# Shaping a minibinder against a plant ACT domain

Target, an ACT domain-containing protein from fabids: MNLVKMVLLQVTVKTLKKGFLINVLLEKNSPGMLVSVLEAFEELGLDVLDARVSCEDSFQLEAVGRESHKNDSVDAQVVKQAVLQAIKKED

Starting minibinder, 94 residues: MEEEEKKKRRKIYKEIEFPDGKYLRVIIELGDEITFIAYLFKKGEEEEEEIEFKIKLKKEFLEIKQPLNREELRQLINVLKIVLALIKLYKLLQ

The two are predicted to dock like this:
Amino acid sequence: MNLVKMVLLQVTVKTLKKGFLINVLLEKNSPGMLVSVLEAFEELGLDVLDARVSCEDSFQLEAVGRESHKNDSVDAQVVKQAVLQAIKKED
Amino acid sequence: MEEEEKKKRRKIYKEIEFPDGKYLRVIIELGDEITFIAYLFKKGEEEEEEIEFKIKLKKEFLEIKQPLNREELRQLINVLKIVLALIKLYKLLQ
């Protein structure tokens, strides 16, 4: 029987005219979470135009990212999955 | 009665040199809140270009208010890894 933990995690990615609006809310925090999420942005080739992060009892991030090089390889769903993987890696 | 000189915030200064000749100067102030400020200097272009990132880590926030390209984001990530490791070590020694 796998242990199921009830932790609130919300990841939304909205397509903007010139990028993506990324919101993350996780009702826990770990020291490597910010770095893991930023690494996901870097690996996707996103410029970070603006970001605000709260890292205390919970991890809260709002960021605006834009593809550095347009290659049609990145859309909102790809960004969302990369962020989810970054969060699960630090879990 | 005001005694500020003996109870001032502590400052930790650190310079980090990267293989490409860039320098990062990190200032961490420890007091009622933790503030860290990082400046990235680009060397090798004879002082024609200085790249600065101001990152304030208040009690609860990190704000990025200037665009970071992929290369600059990578440098920020490297700095954050080092600073977080130093903060973790500092807490263990206390």

The site combined a target helix, Pro31 to Glu42, with the neighboring strand, Leu46 to Cys55. The binder paired its fifth strand with that strand and laid its helix against the target's. All structures and outcomes here were computed, not measured. Every swap was in the binder, and each mutant was built on and compared with the running best.

## The strand pairing and the start of the binder helix

The first mutant, Leu62Ala, Glu63Tyr, Arg70Ala and Leu80Gln, was predicted to be strongly deleterious. It had no reliable docked structure. Leu62 had packed against target Leu34 and Val53, while Glu63 and Arg70 had formed salt bridges with target Arg52 and Glu42. Several supports went at once, so none could be singled out.

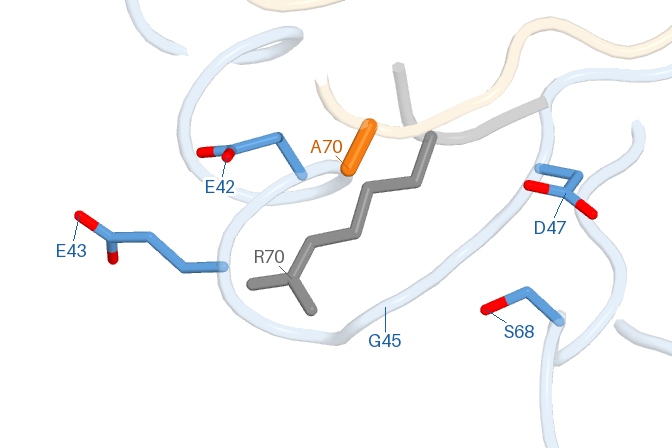
Arg70Ala near target Glu42, Gly45 and Asp47, with the old side chain gray, the new one orange and target residues blue. Only one of the repeated predictions is pictured each time, with dashes for its possible hydrogen bonds; the description keeps to bonds found in a majority of the models.

Leu68Val with Arg70Gln was expected to enhance affinity and became the running best. Val68 kept the backbone hydrogen bond to target Val48. Gln70 gave up the Glu42 salt bridge but hydrogen-bonded to target Asp47 and the backbone of Leu46, perhaps a better fit for a shorter, neutral side chain.

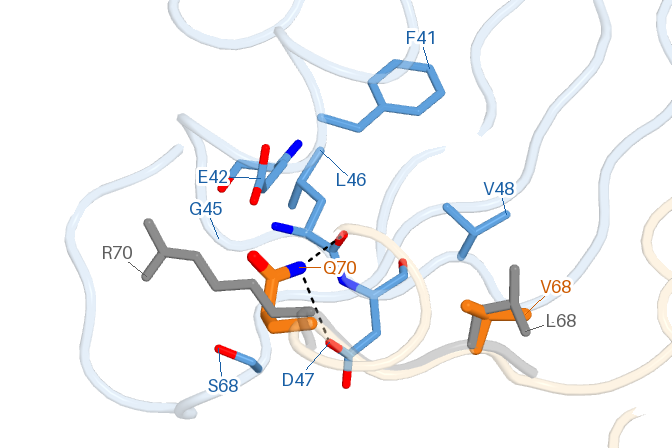
Arg70Gln and Leu68Val beside target Glu42, Leu46, Asp47 and Val48.

Tyr13Leu, Ile64Ala, Gln66Phe and Pro67Lys were together predicted to be beneficial, and all were kept. The pairing shifted by two residues: binder positions 62, 64 and 66 now bonded to the backbones of target Cys55, Val53 and Ala51. Where Gln66 had only grazed the target, Phe66 packed against its Leu38, Val48 and Ala51, plausibly a major gain. Lys67 inherited proline's contact with target Leu49, and Leu13 stayed off the interface.

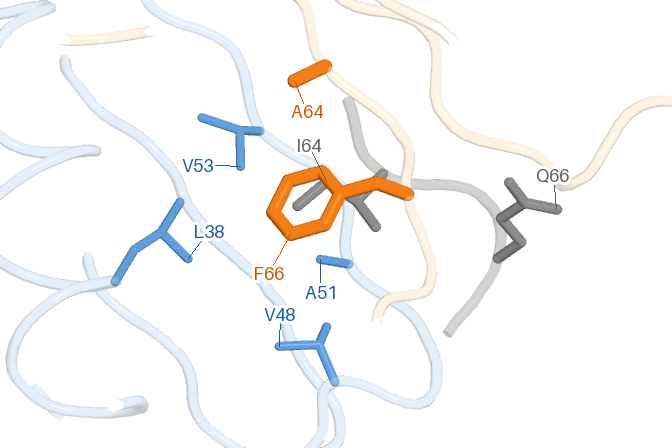
Ile64Ala and Gln66Phe with target Leu38, Val48, Ala51 and Val53, the old binder overlaid on the new pose.

Glu63Lys plus Phe66Pro was expected to reduce affinity sharply. No dependable pose emerged. Glu63 had been peripheral, so proline was the likelier cause: it lacked both the aromatic ring and the backbone NH used in strand pairing.

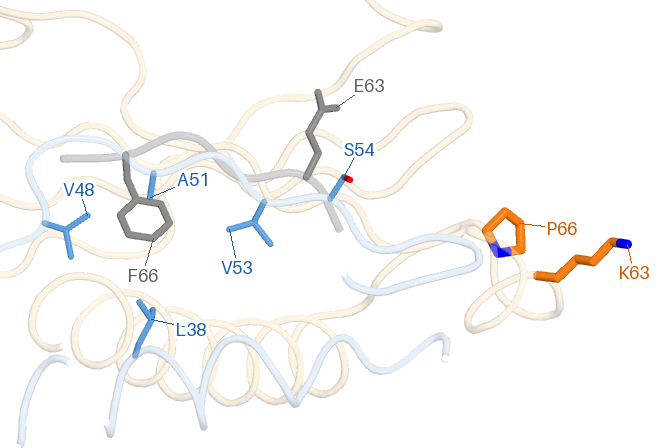
Phe66Pro and Glu63Lys overlaid on the earlier pose, near target Leu38, Val48, Ala51 and Ser54.

## The hydrophobic patch and its borders

Leu76Phe with Leu84Gln was predicted to be neutral and was not kept. Phe76 packed more closely on target Leu38, while Gln84 loosened leucine's contact with target Pro31. The effects may have cancelled, or both may have been small.

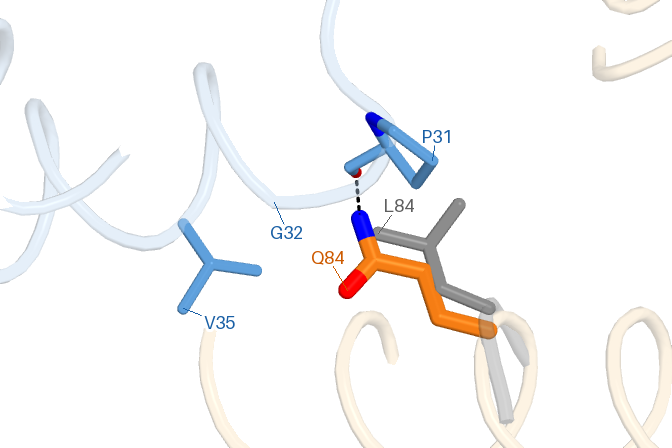
Leu84Gln beside target Pro31, Gly32 and Val35.

A large drop in affinity was expected from Phe66Tyr with Lys81Arg. Tyr66 kept phenylalanine's contacts and also reached target Val53. Arg81 retained the salt bridge to target Glu39 but left Val35, and binder Leu62 lost target Pro31. These modest changes hardly explained the drop, though burying a hydroxyl among hydrophobic residues may have been costly.

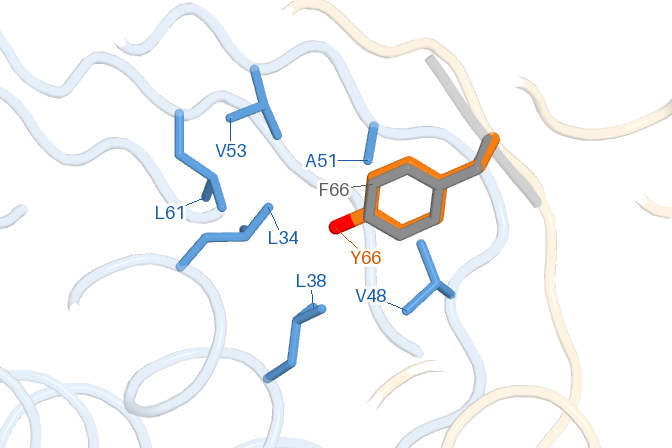
Phe66Tyr among target Leu34, Leu38, Val48, Ala51 and Val53.

The Phe61Lys and Gln70Val mutant was predicted to leave affinity about unchanged. Lys61 lay against target Glu56, as phenylalanine had. Val70 traded the hydrogen bond to target Leu46 for packing on Leu46 and Asp47, and kept its backbone bond to Asp47. The glutamine amide thus seemed dispensable, but the running best stood.

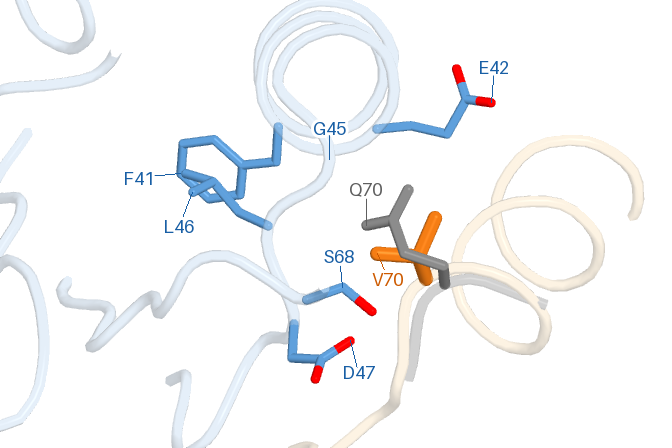
Gln70Val next to target Gly45, Leu46 and Asp47.

Combining Phe53Leu, Phe61Tyr, Lys67Ala and Val68Lys was predicted to be highly deleterious. The complex could not be modelled with confidence. Binder Phe53 had been marginal, while Phe61 and Lys67 had touched target Glu56 and Leu49. Val68Lys was a plausible culprit, putting a charge where valine had packed on target Val48.

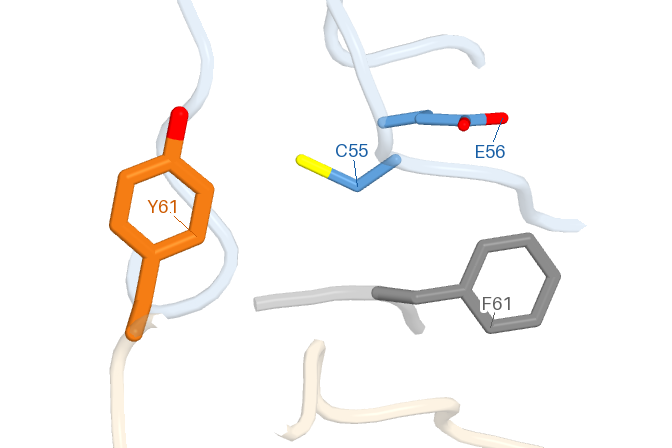
Phe61Tyr overlaid on the earlier pose, beside target Cys55 and Glu56.

Glu63Asp with Arg74Glu came out neutral in the prediction and was left behind. Position 63 still only brushed the target strand. Glu74 replaced a salt bridge to target Glu42 with a nearby like charge, suggesting that this pairing contributed little.

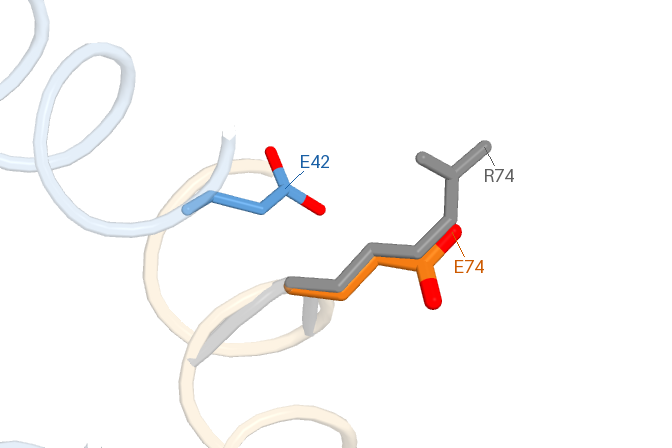
Arg74Glu facing target Glu42.

Restoring two starting residues, through Ala64Ile and Gln70Arg, was expected to reduce affinity. Arg70 regained the target Glu42 salt bridge and lost the bond to Leu46. Ile64 contacted target Val53 as alanine had, but binder Leu62 came away from target Pro31 and Leu34. In the shifted pairing, isoleucine may have crowded its neighbor.

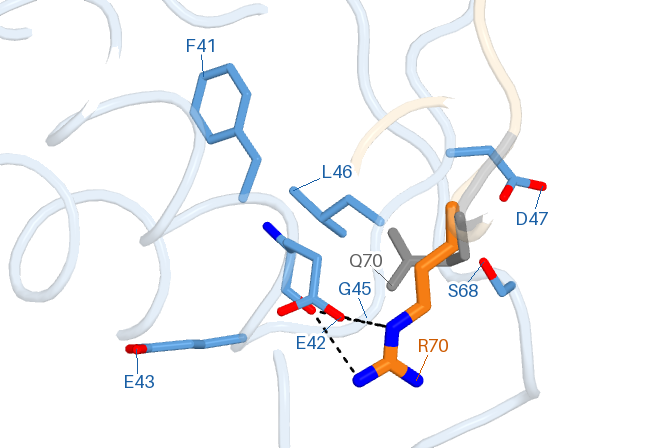
Gln70Arg near target Glu42, Gly45, Leu46 and Asp47.

Phe66Glu with Val68Ala was predicted to be severely deleterious. No convincing pose remained. Both original side chains had packed on target Val48, and the swaps probably hurt by stripping that cover and bringing a carboxylate to a hydrophobic patch.

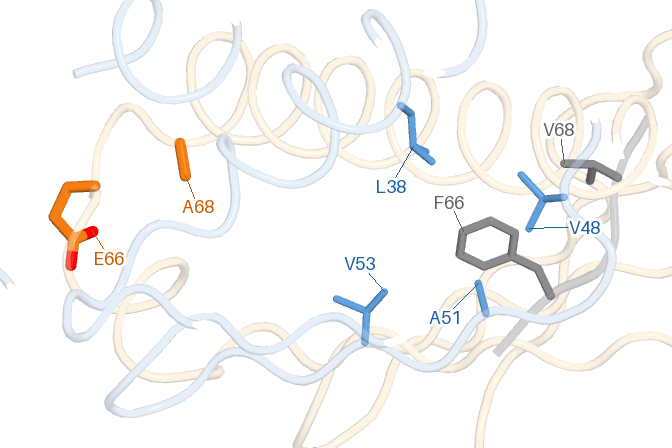
Phe66Glu and Val68Ala overlaid on the earlier pose, with target Leu38, Val48, Ala51 and Val53.

## Along the paired strand and its flanking loops

Ala38Ile with Lys65Ser was expected to enhance affinity, giving a new running best. The contacts did not show why: binder Ile38 was off the interface, Ser65 was as peripheral as lysine, and Leu62 lost target Pro31. Better internal packing or less repulsion from target Arg52 were both possible.

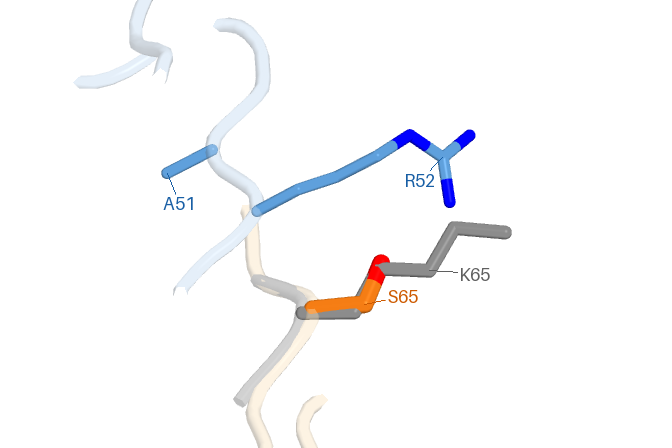
Lys65Ser beside target Ala51 and Arg52.

For Lys67Ala with Arg74Leu, the predicted effect was neutral, and neither was retained. Ala67 largely gave up the packing on target Leu49, and Leu74 lost the Glu42 salt bridge. Neither interaction appeared essential.

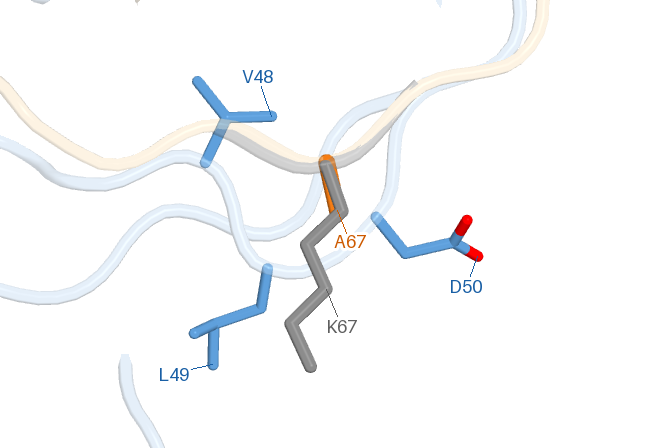
Lys67Ala near target Val48, Leu49 and Asp50.

Val68Tyr plus Asn69Tyr was expected to reduce affinity greatly. The binder could not be placed reliably. Val68 had fitted against target Val48, with Asn69 just touching Asp47, and two large rings may have overfilled this loop.

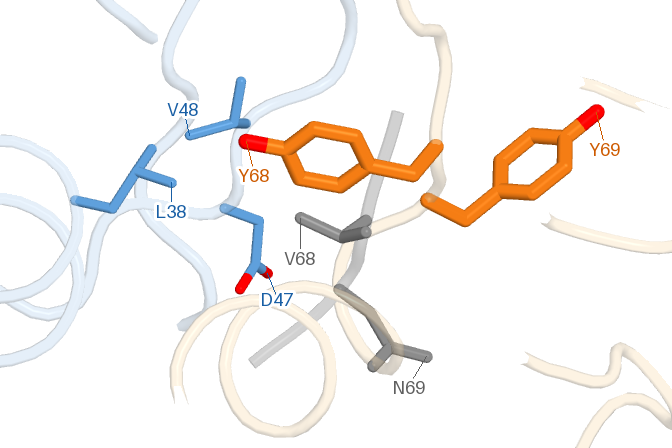
Val68Tyr and Asn69Tyr near target Leu38, Asp47 and Val48.

The Leu62Phe and Phe66Ala mutant was predicted to be deleterious. Phe62 added target Pro31 and Cys55 to leucine's packing partners. Ala66 kept its backbone bond to target Ala51 but lost all side-chain packing. A ring at 62 apparently could not make up for removing the one at 66.

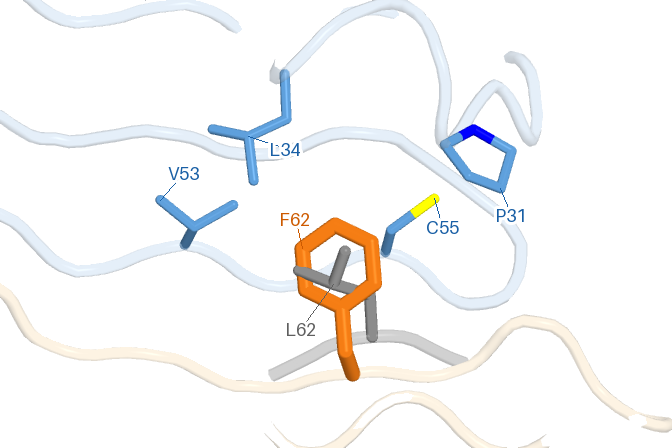
Leu62Phe against target Pro31, Leu34, Val53 and Cys55.

Little change in affinity was expected from Ala64Ser with Lys67Met, so the running best held. Ser64 preserved the backbone bond to target Val53, and Met67 packed on target Leu49 as lysine had. Binder Leu80 moved from target Leu34 to Val35. Both swaps seemed to keep roughly the right size.

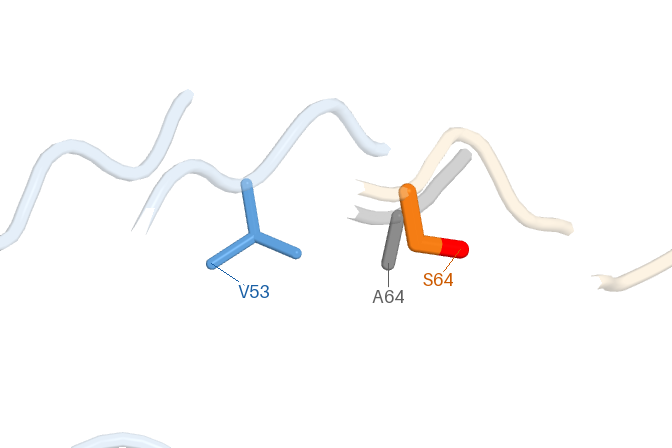
Ala64Ser beside target Val53.

Leu62Gln with Asn69Ile was predicted to be strongly deleterious. It yielded no trustworthy pose. Glutamine put a polar group where leucine had covered target Leu34 and Val53, a likely penalty. However, Asn69 had now been replaced in two mutants that lost their pose, so it may have supported the binder's loop.

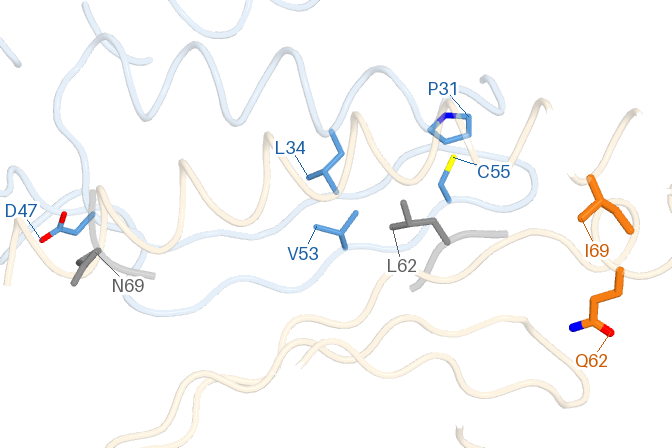
Leu62Gln and Asn69Ile overlaid on the earlier pose, with target Pro31, Leu34, Asp47, Val53 and Cys55.

Phe53Leu with Glu60Gly was expected to enhance affinity and was kept. Binder position 53 made no lasting target contact either way. Gly60 formed a backbone hydrogen bond to target Asn29, and Leu62 gained packing on target Pro31 and Cys55, although Leu84 lost Pro31. Glycine may have let the loop settle closer, while also removing an acid near target Glu56.

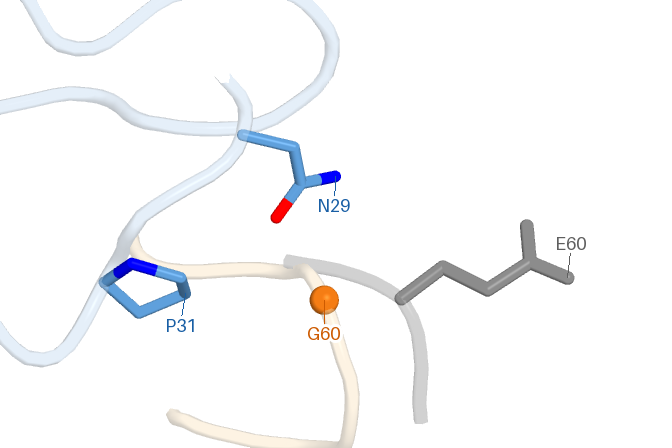
Glu60Gly near target Asn29 and Pro31, the old binder overlaid on the new pose.

## The whole interface

That mutant was the best overall, with a confidently modelled interface and a predicted affinity far above the start. It carried Tyr13Leu, Ala38Ile, Phe53Leu, Glu60Gly, Ile64Ala, Lys65Ser, Gln66Phe, Pro67Lys, Leu68Val and Arg70Gln.

Final sequence: MEEEEKKKRRKILKEIEFPDGKYLRVIIELGDEITFIIYLFKKGEEEEEEIELKIKLKKGFLEASFKVNQEELRQLINVLKIVLALIKLYKLLQ

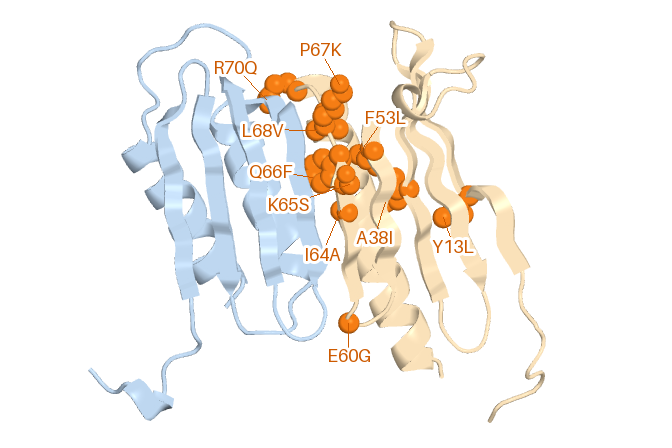
The final complex, target pale blue and binder pale orange, with side chains that differ from the start as orange spheres.

No swap was tested alone, so the preferences were inferred. The predictions favored a binder strand bonded to the backbones of target Cys55, Val53, Ala51 and Val48, with Leu at 62, small Ala or Ser at 64, Phe at 66 and Val at 68. Gly60 and Ser65, which hydrogen-bonded to target Asn29 and Arg52 in the final model, suited the margins, as did an uncharged Gln or Val at 70.

On the binder helix, Leu73, Leu76, Ile77 and Leu80 covered the target's hydrophobic face, and Lys81 paired with target Glu39, though these were little tested. Binder positions 63, 67 and 74 looked tolerant, and salt bridges to target Glu42 seemed unnecessary. The predictions argued against small or polar residues at 62, any tested replacement of Phe66, and Ala, Lys or Tyr at 68, and suggested caution with bulk at 64 and 69.